# Mutating a minibinder against a Treponema QdtA cupin protein

The target was a sugar 3,4-ketoisomerase QdtA cupin domain-containing protein from Treponema, possibly a single domain of it.

Target sequence: MKEIEVPKITDGRGNLSFFESERAVPFKIKGVFLINIYNTGEEYKFTNNDYSDFFITPLSGSFLLDDNSAPKKESNTIFLKNANKSLYIESNTDFTLRQFAENTVILILSSKESINFVRKI

Its binding site lay across several β-strands and the adjoining loops. The binder was a 67-residue miniprotein.

Starting binder sequence: MTRRFGPDVEVERLPDGRYRVRLREAFPGSERARNRYEADLVVILELDDRVIIVALDRAGRVQVIYL

In the starting model, binder strand 6 paired backbone to backbone with target residues Asn15 to Ser21. Binder strands 4 and 5 covered a hydrophobic surface that included target Val32, Leu34, Leu59 and Val105, while a binder loop met target Ile9, Asp11 and Arg13. All structures and binding outcomes here were computed, and none was measured.

Each design added mutations to the baseline, the best binder up to that point.

## 1. p.Ala33Pro and p.Tyr66Glu

Binder loop residue Ala33 grazed target Leu16 and Phe18. Binder Tyr66, on strand 6, shared a backbone hydrogen bond with target Asn15 and rested against Asn15 and Leu59. For p.Ala33Pro with p.Tyr66Glu, the predicted outcome was a loss of affinity.

The complex could not be modelled reliably. Proline may have distorted the loop, or glutamate may have put a charge beside the nonpolar target Leu59. Neither mutation was kept.

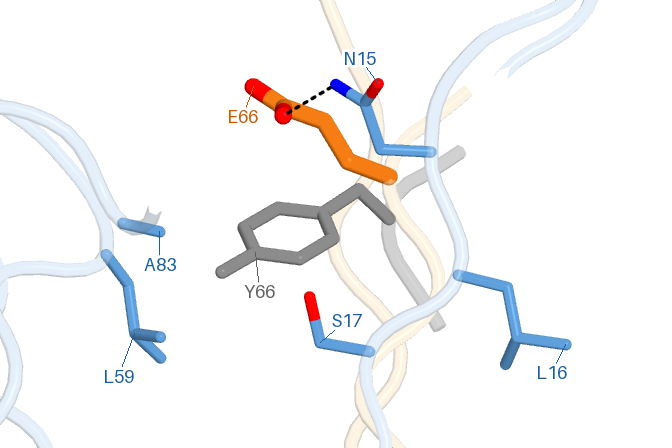
Mutation p.Tyr66Glu, with the old side chain in gray, the new one in orange, and target residues including Asn15 and Leu59 in blue. Throughout, dashed lines are the polar contacts of just the one model drawn; the description keeps to bonds found in a majority of the models.

## 2. p.Val62Gly

Binder Val62, on strand 6, paired with the backbone of target Phe19 and nestled among target Phe19, Ile29 and Leu109. In mutant p.Val62Gly, computed binding was diminished.

No dependable pose emerged. Glycine probably left the hydrophobic pocket empty and loosened the pairing strand, and the baseline retained valine.

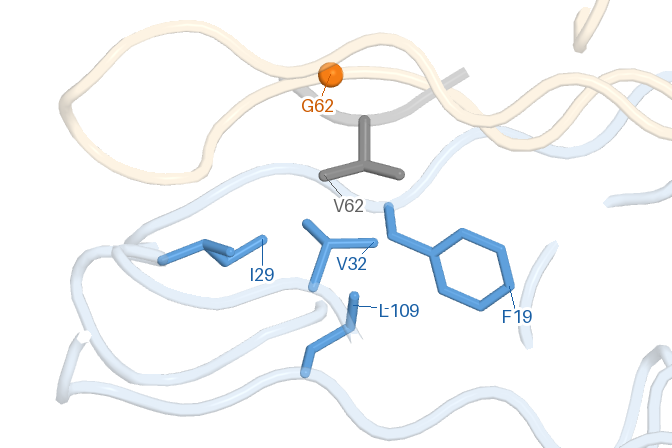
Mutation p.Val62Gly, overlaid on the earlier pose, with target Phe19, Ile29, Val32 and Leu109.

## 3. p.Arg50Gln and p.Arg61Gln

Binder Arg50, on strand 5, hydrogen-bonded to target Ser60 and the backbone of Asn103. Binder Arg61, on strand 6, lay against target Phe18 and formed a salt bridge with Glu20. Following p.Arg50Gln and p.Arg61Gln, the binder was predicted to bind about as strongly as before.

Gln50 kept the bond to target Ser60, and Gln61 still touched target Glu20. Binder Leu47 replaced Leu45 against target Val105. Neither positive charge seemed essential, and the baseline was unchanged.

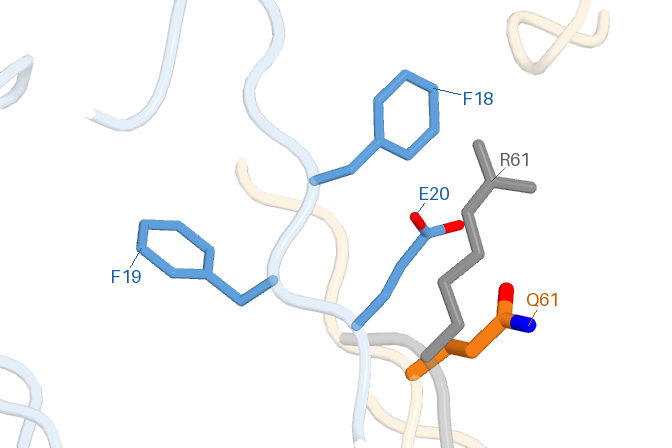
Mutation p.Arg61Gln beside target Phe18, Phe19 and Glu20.

## 4. p.Ala33Gly

This mutation removed the methyl group of binder Ala33, the loop residue that only brushed target Leu16 and Phe18. For p.Ala33Gly, the computed binding verdict was unfavorable, and alanine stayed.

The binder could not be placed with confidence. Such light contacts hardly explained the loss, though glycine may have made the loop too mobile.

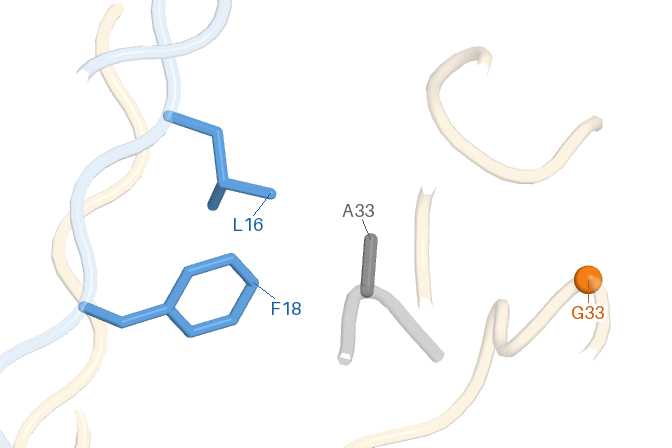
Mutation p.Ala33Gly, superimposed on the earlier pose, near target Leu16 and Phe18.

## 5. p.Ala26Pro

Binder loop residue Ala26 hydrogen-bonded through its backbone to target Arg13. The predicted outcome of p.Ala26Pro was a gain of affinity.

Pro26 preserved that bond, and its neighbor Phe27 now also touched target Arg13. Binder Leu47 and Arg50 gained packing against target Asn36 and Asn103, respectively, although binder Arg61 lost its salt bridge. Proline restricts backbone rotation and may have held the loop in a shape suited to the target. This design became the baseline.

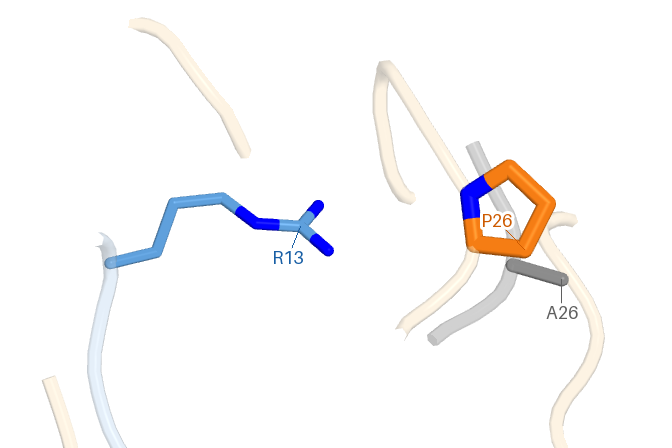
Mutation p.Ala26Pro next to target Arg13.

## 6. p.Ser30Tyr and p.Arg61Trp

Binder loop residue Ser30 touched target Ile9, while binder Arg61 lay along target Phe18 and Glu20. In the mutant carrying p.Ser30Tyr and p.Arg61Trp, modelled binding was roughly preserved.

Tyr30 reached target Phe18 as well as Ile9, and Trp61 had the same partners as the arginine. The extra aromatic surface apparently offered little net benefit, and the pair was not carried forward.

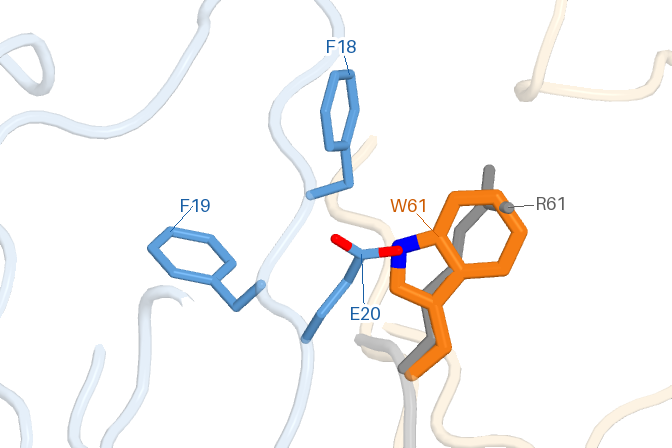
Mutation p.Arg61Trp with target Phe18, Phe19 and Glu20.

## 7. p.Val62Trp and p.Ile65Tyr

On binder strand 6, Val62 occupied the pocket formed by target Phe19, Ile29 and Leu109, and binder Ile65 skimmed target Asn15 and Leu16. Following p.Val62Trp and p.Ile65Tyr, the binder was expected to bind far more weakly.

The model gave no trustworthy arrangement. Tryptophan was probably too large for the pocket, although a contribution from the tyrosine could not be excluded. Both were dropped.

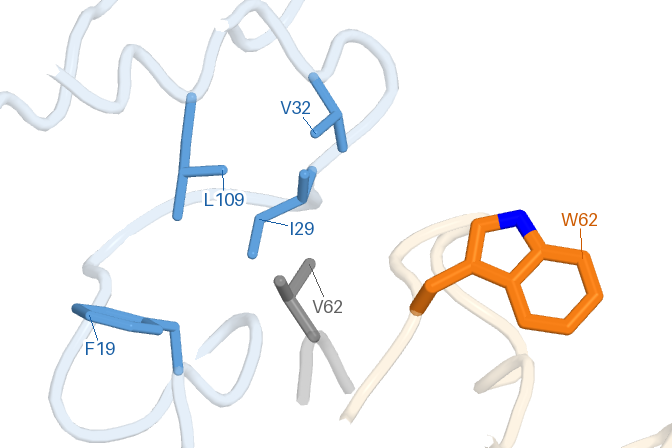
Mutation p.Val62Trp, overlaid on the earlier pose, among target Phe19, Ile29, Val32 and Leu109.

## 8. p.Asp8Glu and p.Arg32Phe

Both positions lay in binder loops. Asp8 rested against target Arg13, while binder Arg32 formed a salt bridge with target Glu20 near the like charge of target Arg23. For p.Asp8Glu with p.Arg32Phe, the predicted binding verdict was strongly unfavorable.

The pose was too uncertain to assign contacts. Losing the salt bridge was a plausible cause, but the longer acid at position 8 was not tested separately. The baseline stood.

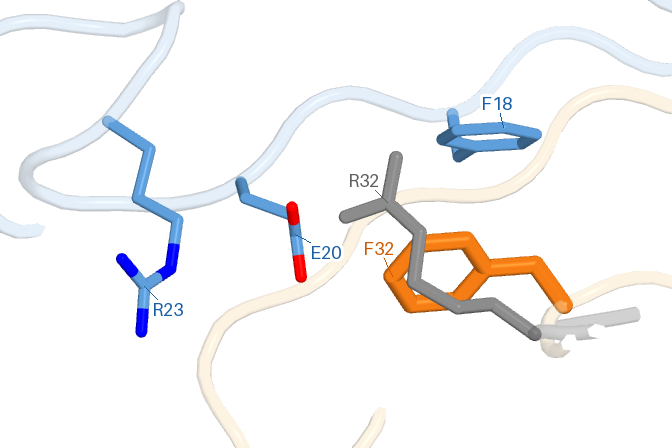
Mutation p.Arg32Phe near target Phe18, Glu20 and Arg23.

## 9. p.Val54Ala and p.Tyr66Ile

Binder Val54, on strand 5, sat against target Val32 and Leu34. In this baseline, binder Tyr66 touched target Asn15, Leu59 and Ser60 and hydrogen-bonded to the serine. Together, p.Val54Ala and p.Tyr66Ile gave a predicted gain of affinity.

Ala54 only grazed target Val32. Ile66 gave up target Ser60 but retained the other packing and the backbone bond to Asn15. Binder Ile52 and Ile65 now packed against target Leu34 and Leu16, respectively. Smaller side chains may have let the sheets settle together, though neither mutation could be credited alone. Both joined Pro26 in the baseline.

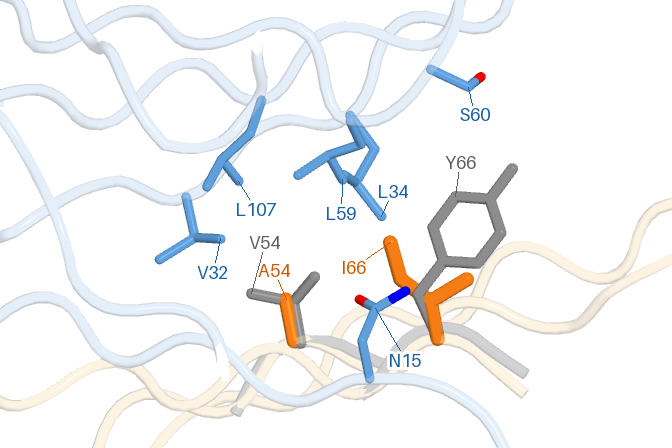
Mutations p.Val54Ala and p.Tyr66Ile with target Asn15, Val32, Leu34, Leu59, Ser60 and Leu107.

## 10. p.Ala54Leu

Binder Ala54 made only marginal contact with target Val32. In mutant p.Ala54Leu, computed binding was greatly diminished.

Leu54 reached target Val32 and Leu34, but other contacts disappeared, including binder Leu41 with target Val32 and binder Leu45 with target Asn36. The larger side chain may have propped the surfaces apart. Alanine was retained.

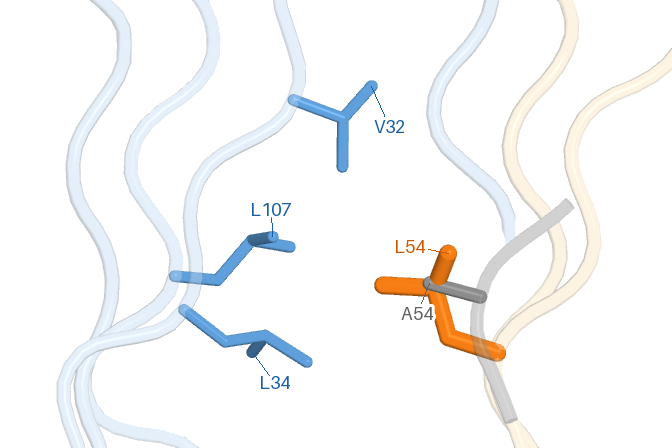
Mutation p.Ala54Leu facing target Val32, Leu34 and Leu107.

## 11. p.Val62Phe

Binder Val62 still sat between target Phe19, Ile29 and Leu109. Following p.Val62Phe, the binder was predicted to bind much more weakly, so valine remained.

No reliable complex was obtained. Taken with the glycine and tryptophan designs, this suggested a pocket that needed filling but had no room for an aromatic ring.

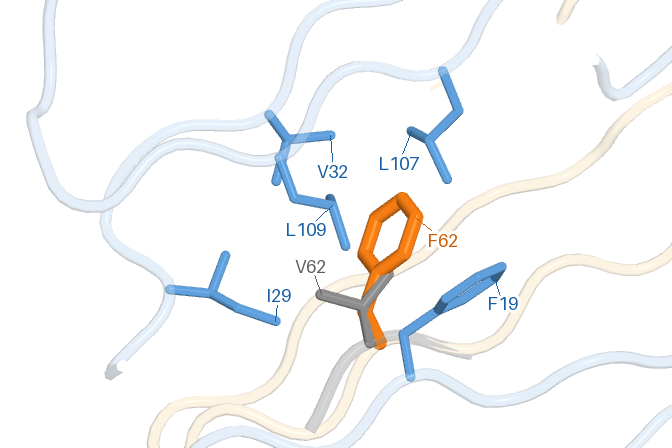
Mutation p.Val62Phe among target Phe19, Ile29, Val32, Leu107 and Leu109.

## 12. p.Glu25Gln

Binder loop residue Glu25 made a backbone hydrogen bond to target Arg13. For p.Glu25Gln, the modelled binding verdict was neutral.

Gln25 made the same bond. Because the contact used the backbone, the side-chain charge probably mattered little. The baseline kept glutamate.

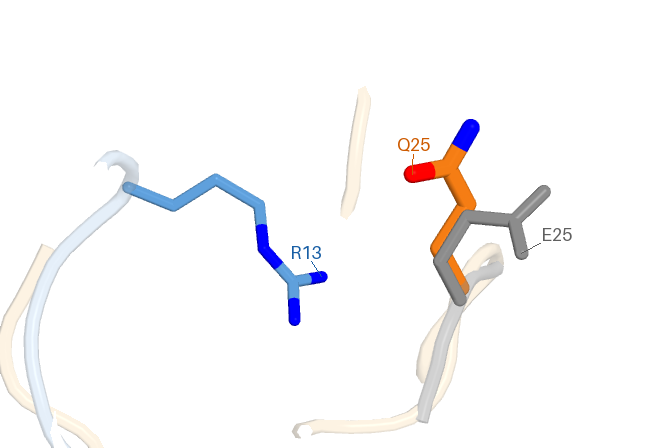
Mutation p.Glu25Gln beside target Arg13.

## 13. p.Leu56Lys and p.Arg61Pro

Binder Leu56, on strand 5, contacted target Ile29, Lys30 and Val32. Binder Arg61 touched target Phe18 and, in this baseline, again formed a salt bridge with Glu20. The predicted outcome of p.Leu56Lys with p.Arg61Pro was a large loss of affinity.

Lys56 still reached target Ile29 and Val32, and Pro61 touched target Phe18 and Glu20 without the salt bridge. However, binder Gly60 lost its backbone pairing with target Ser21, and binder Val62 lost its packing against target Phe19. Proline may have bent the strand, and lysine may have brought charge onto a nonpolar patch. Neither was adopted.

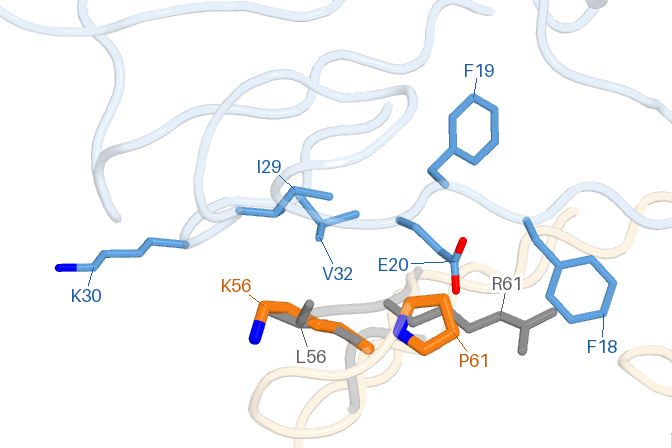
Mutations p.Leu56Lys and p.Arg61Pro with target Phe18, Phe19, Glu20, Ile29, Lys30 and Val32.

## 14. p.Arg20Val

Binder Arg20, on strand 3, had no consistent contact with the target. In mutant p.Arg20Val, computed binding was enhanced, and the mutation entered the baseline.

Val20 had no consistent target partner either. Binder Gln63 shifted from target Leu16 to Phe18, while binder Phe27 and Ala33 lost contact with target Arg13 and Leu16, respectively. These changes did not explain the gain. Valine favors β-strands and might have steadied the binder's own fold.

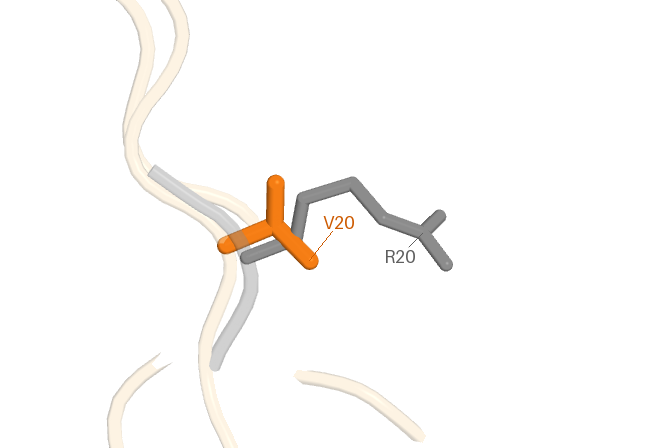
Mutation p.Arg20Val, with no target residue near enough to be drawn.

## 15. p.Tyr37Glu and p.Arg61Lys

Binder Tyr37, on strand 4, leaned on target Phe18, and binder Arg61 touched target Glu20. Following p.Tyr37Glu and p.Arg61Lys, the binder was expected to bind far more weakly.

Glu37 made no lasting target contact, whereas Lys61 touched target Phe18 and Glu20. Binder Leu56, Val62 and Ile65 also lost some packing. Since designs with glutamine or tryptophan at position 61 had been tolerated, replacing the tyrosine ring with a charge seemed the likelier cause, though it was not isolated. The pair was set aside.

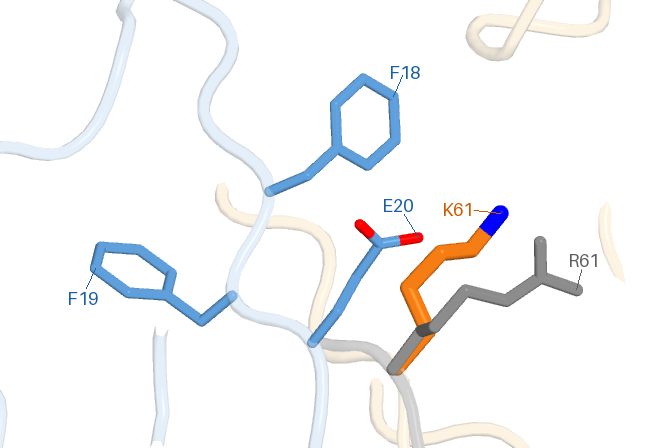
Mutation p.Arg61Lys alongside target Phe18, Phe19 and Glu20.

## 16. p.Phe27Val

Binder loop residue Phe27 spread across target Ile9, Asp11, Gly14, Asn15 and Leu16. For p.Phe27Val, the computed binding verdict was unfavorable.

Val27 reached only target Ile9 and Leu16. Binder Ser30 also lost target Ile9, and binder Ile66 lost target Leu59. Valine was probably too small to cover this broad patch, and phenylalanine was kept.

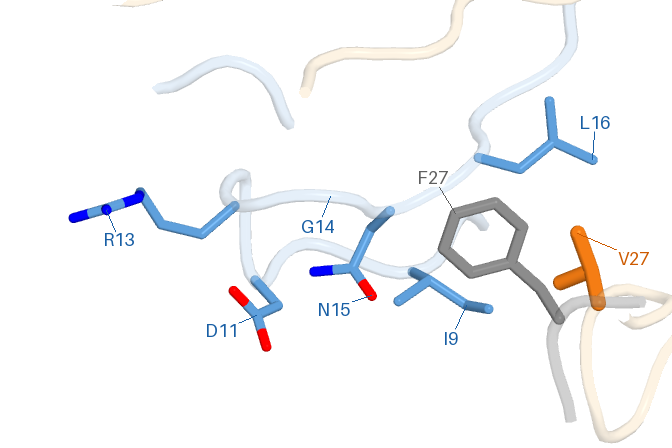
Mutation p.Phe27Val with target Ile9, Asp11, Arg13, Gly14, Asn15 and Leu16.

## The final design and the target's preferences

Design 14 was the best overall, carrying p.Arg20Val, p.Ala26Pro, p.Val54Ala and p.Tyr66Ile. Its predicted binding was far better than that of the start, and its interface was modelled with confidence.

Final binder sequence: MTRRFGPDVEVERLPDGRYVVRLREPFPGSERARNRYEADLVVILELDDRVIIAALDRAGRVQVIIL

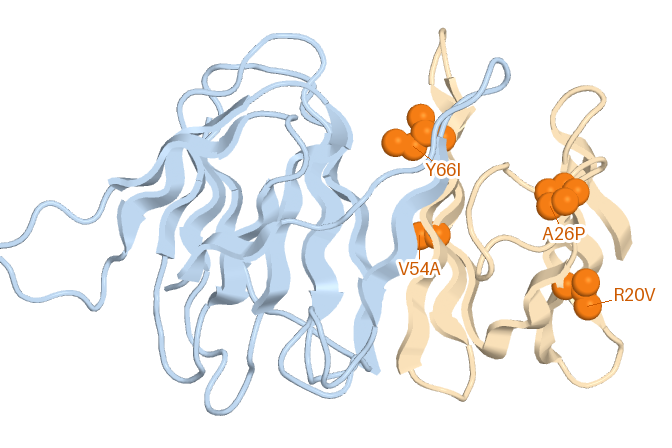
The whole final complex, with the target in pale blue, the binder in pale orange, and side chains that differ from the start as orange spheres.

The predictions favored a binder whose Gly60, Val62, Val64 and Ile66 paired with the backbone of target Ser21, Phe19, Ser17 and Asn15. Position 62 fared best with the compact, branched valine. Beside that strand, binder Leu41, Val43, Leu45, Ile52 and Leu56 covered the target's hydrophobic face, with a small side chain preferred at position 54.

In the binder's loop, the models favored a rigid Pro26, a broad aromatic Phe27 and alanine at position 33. Away from the interface, they preferred valine to arginine at position 20. Binder Arg32 near target Glu20 and binder Tyr37 against target Phe18 also appeared worth keeping, on the evidence of paired mutations only. Charge at binder positions 25, 50 and 61 seemed dispensable.

The predictions argued against glycine or aromatic rings at binder position 62, leucine at 54, glycine at 33 and a smaller side chain at 27. Less certainly, they disfavored proline within the pairing strand and new charges at positions 37, 56 and 66, where the binder met nonpolar target side chains.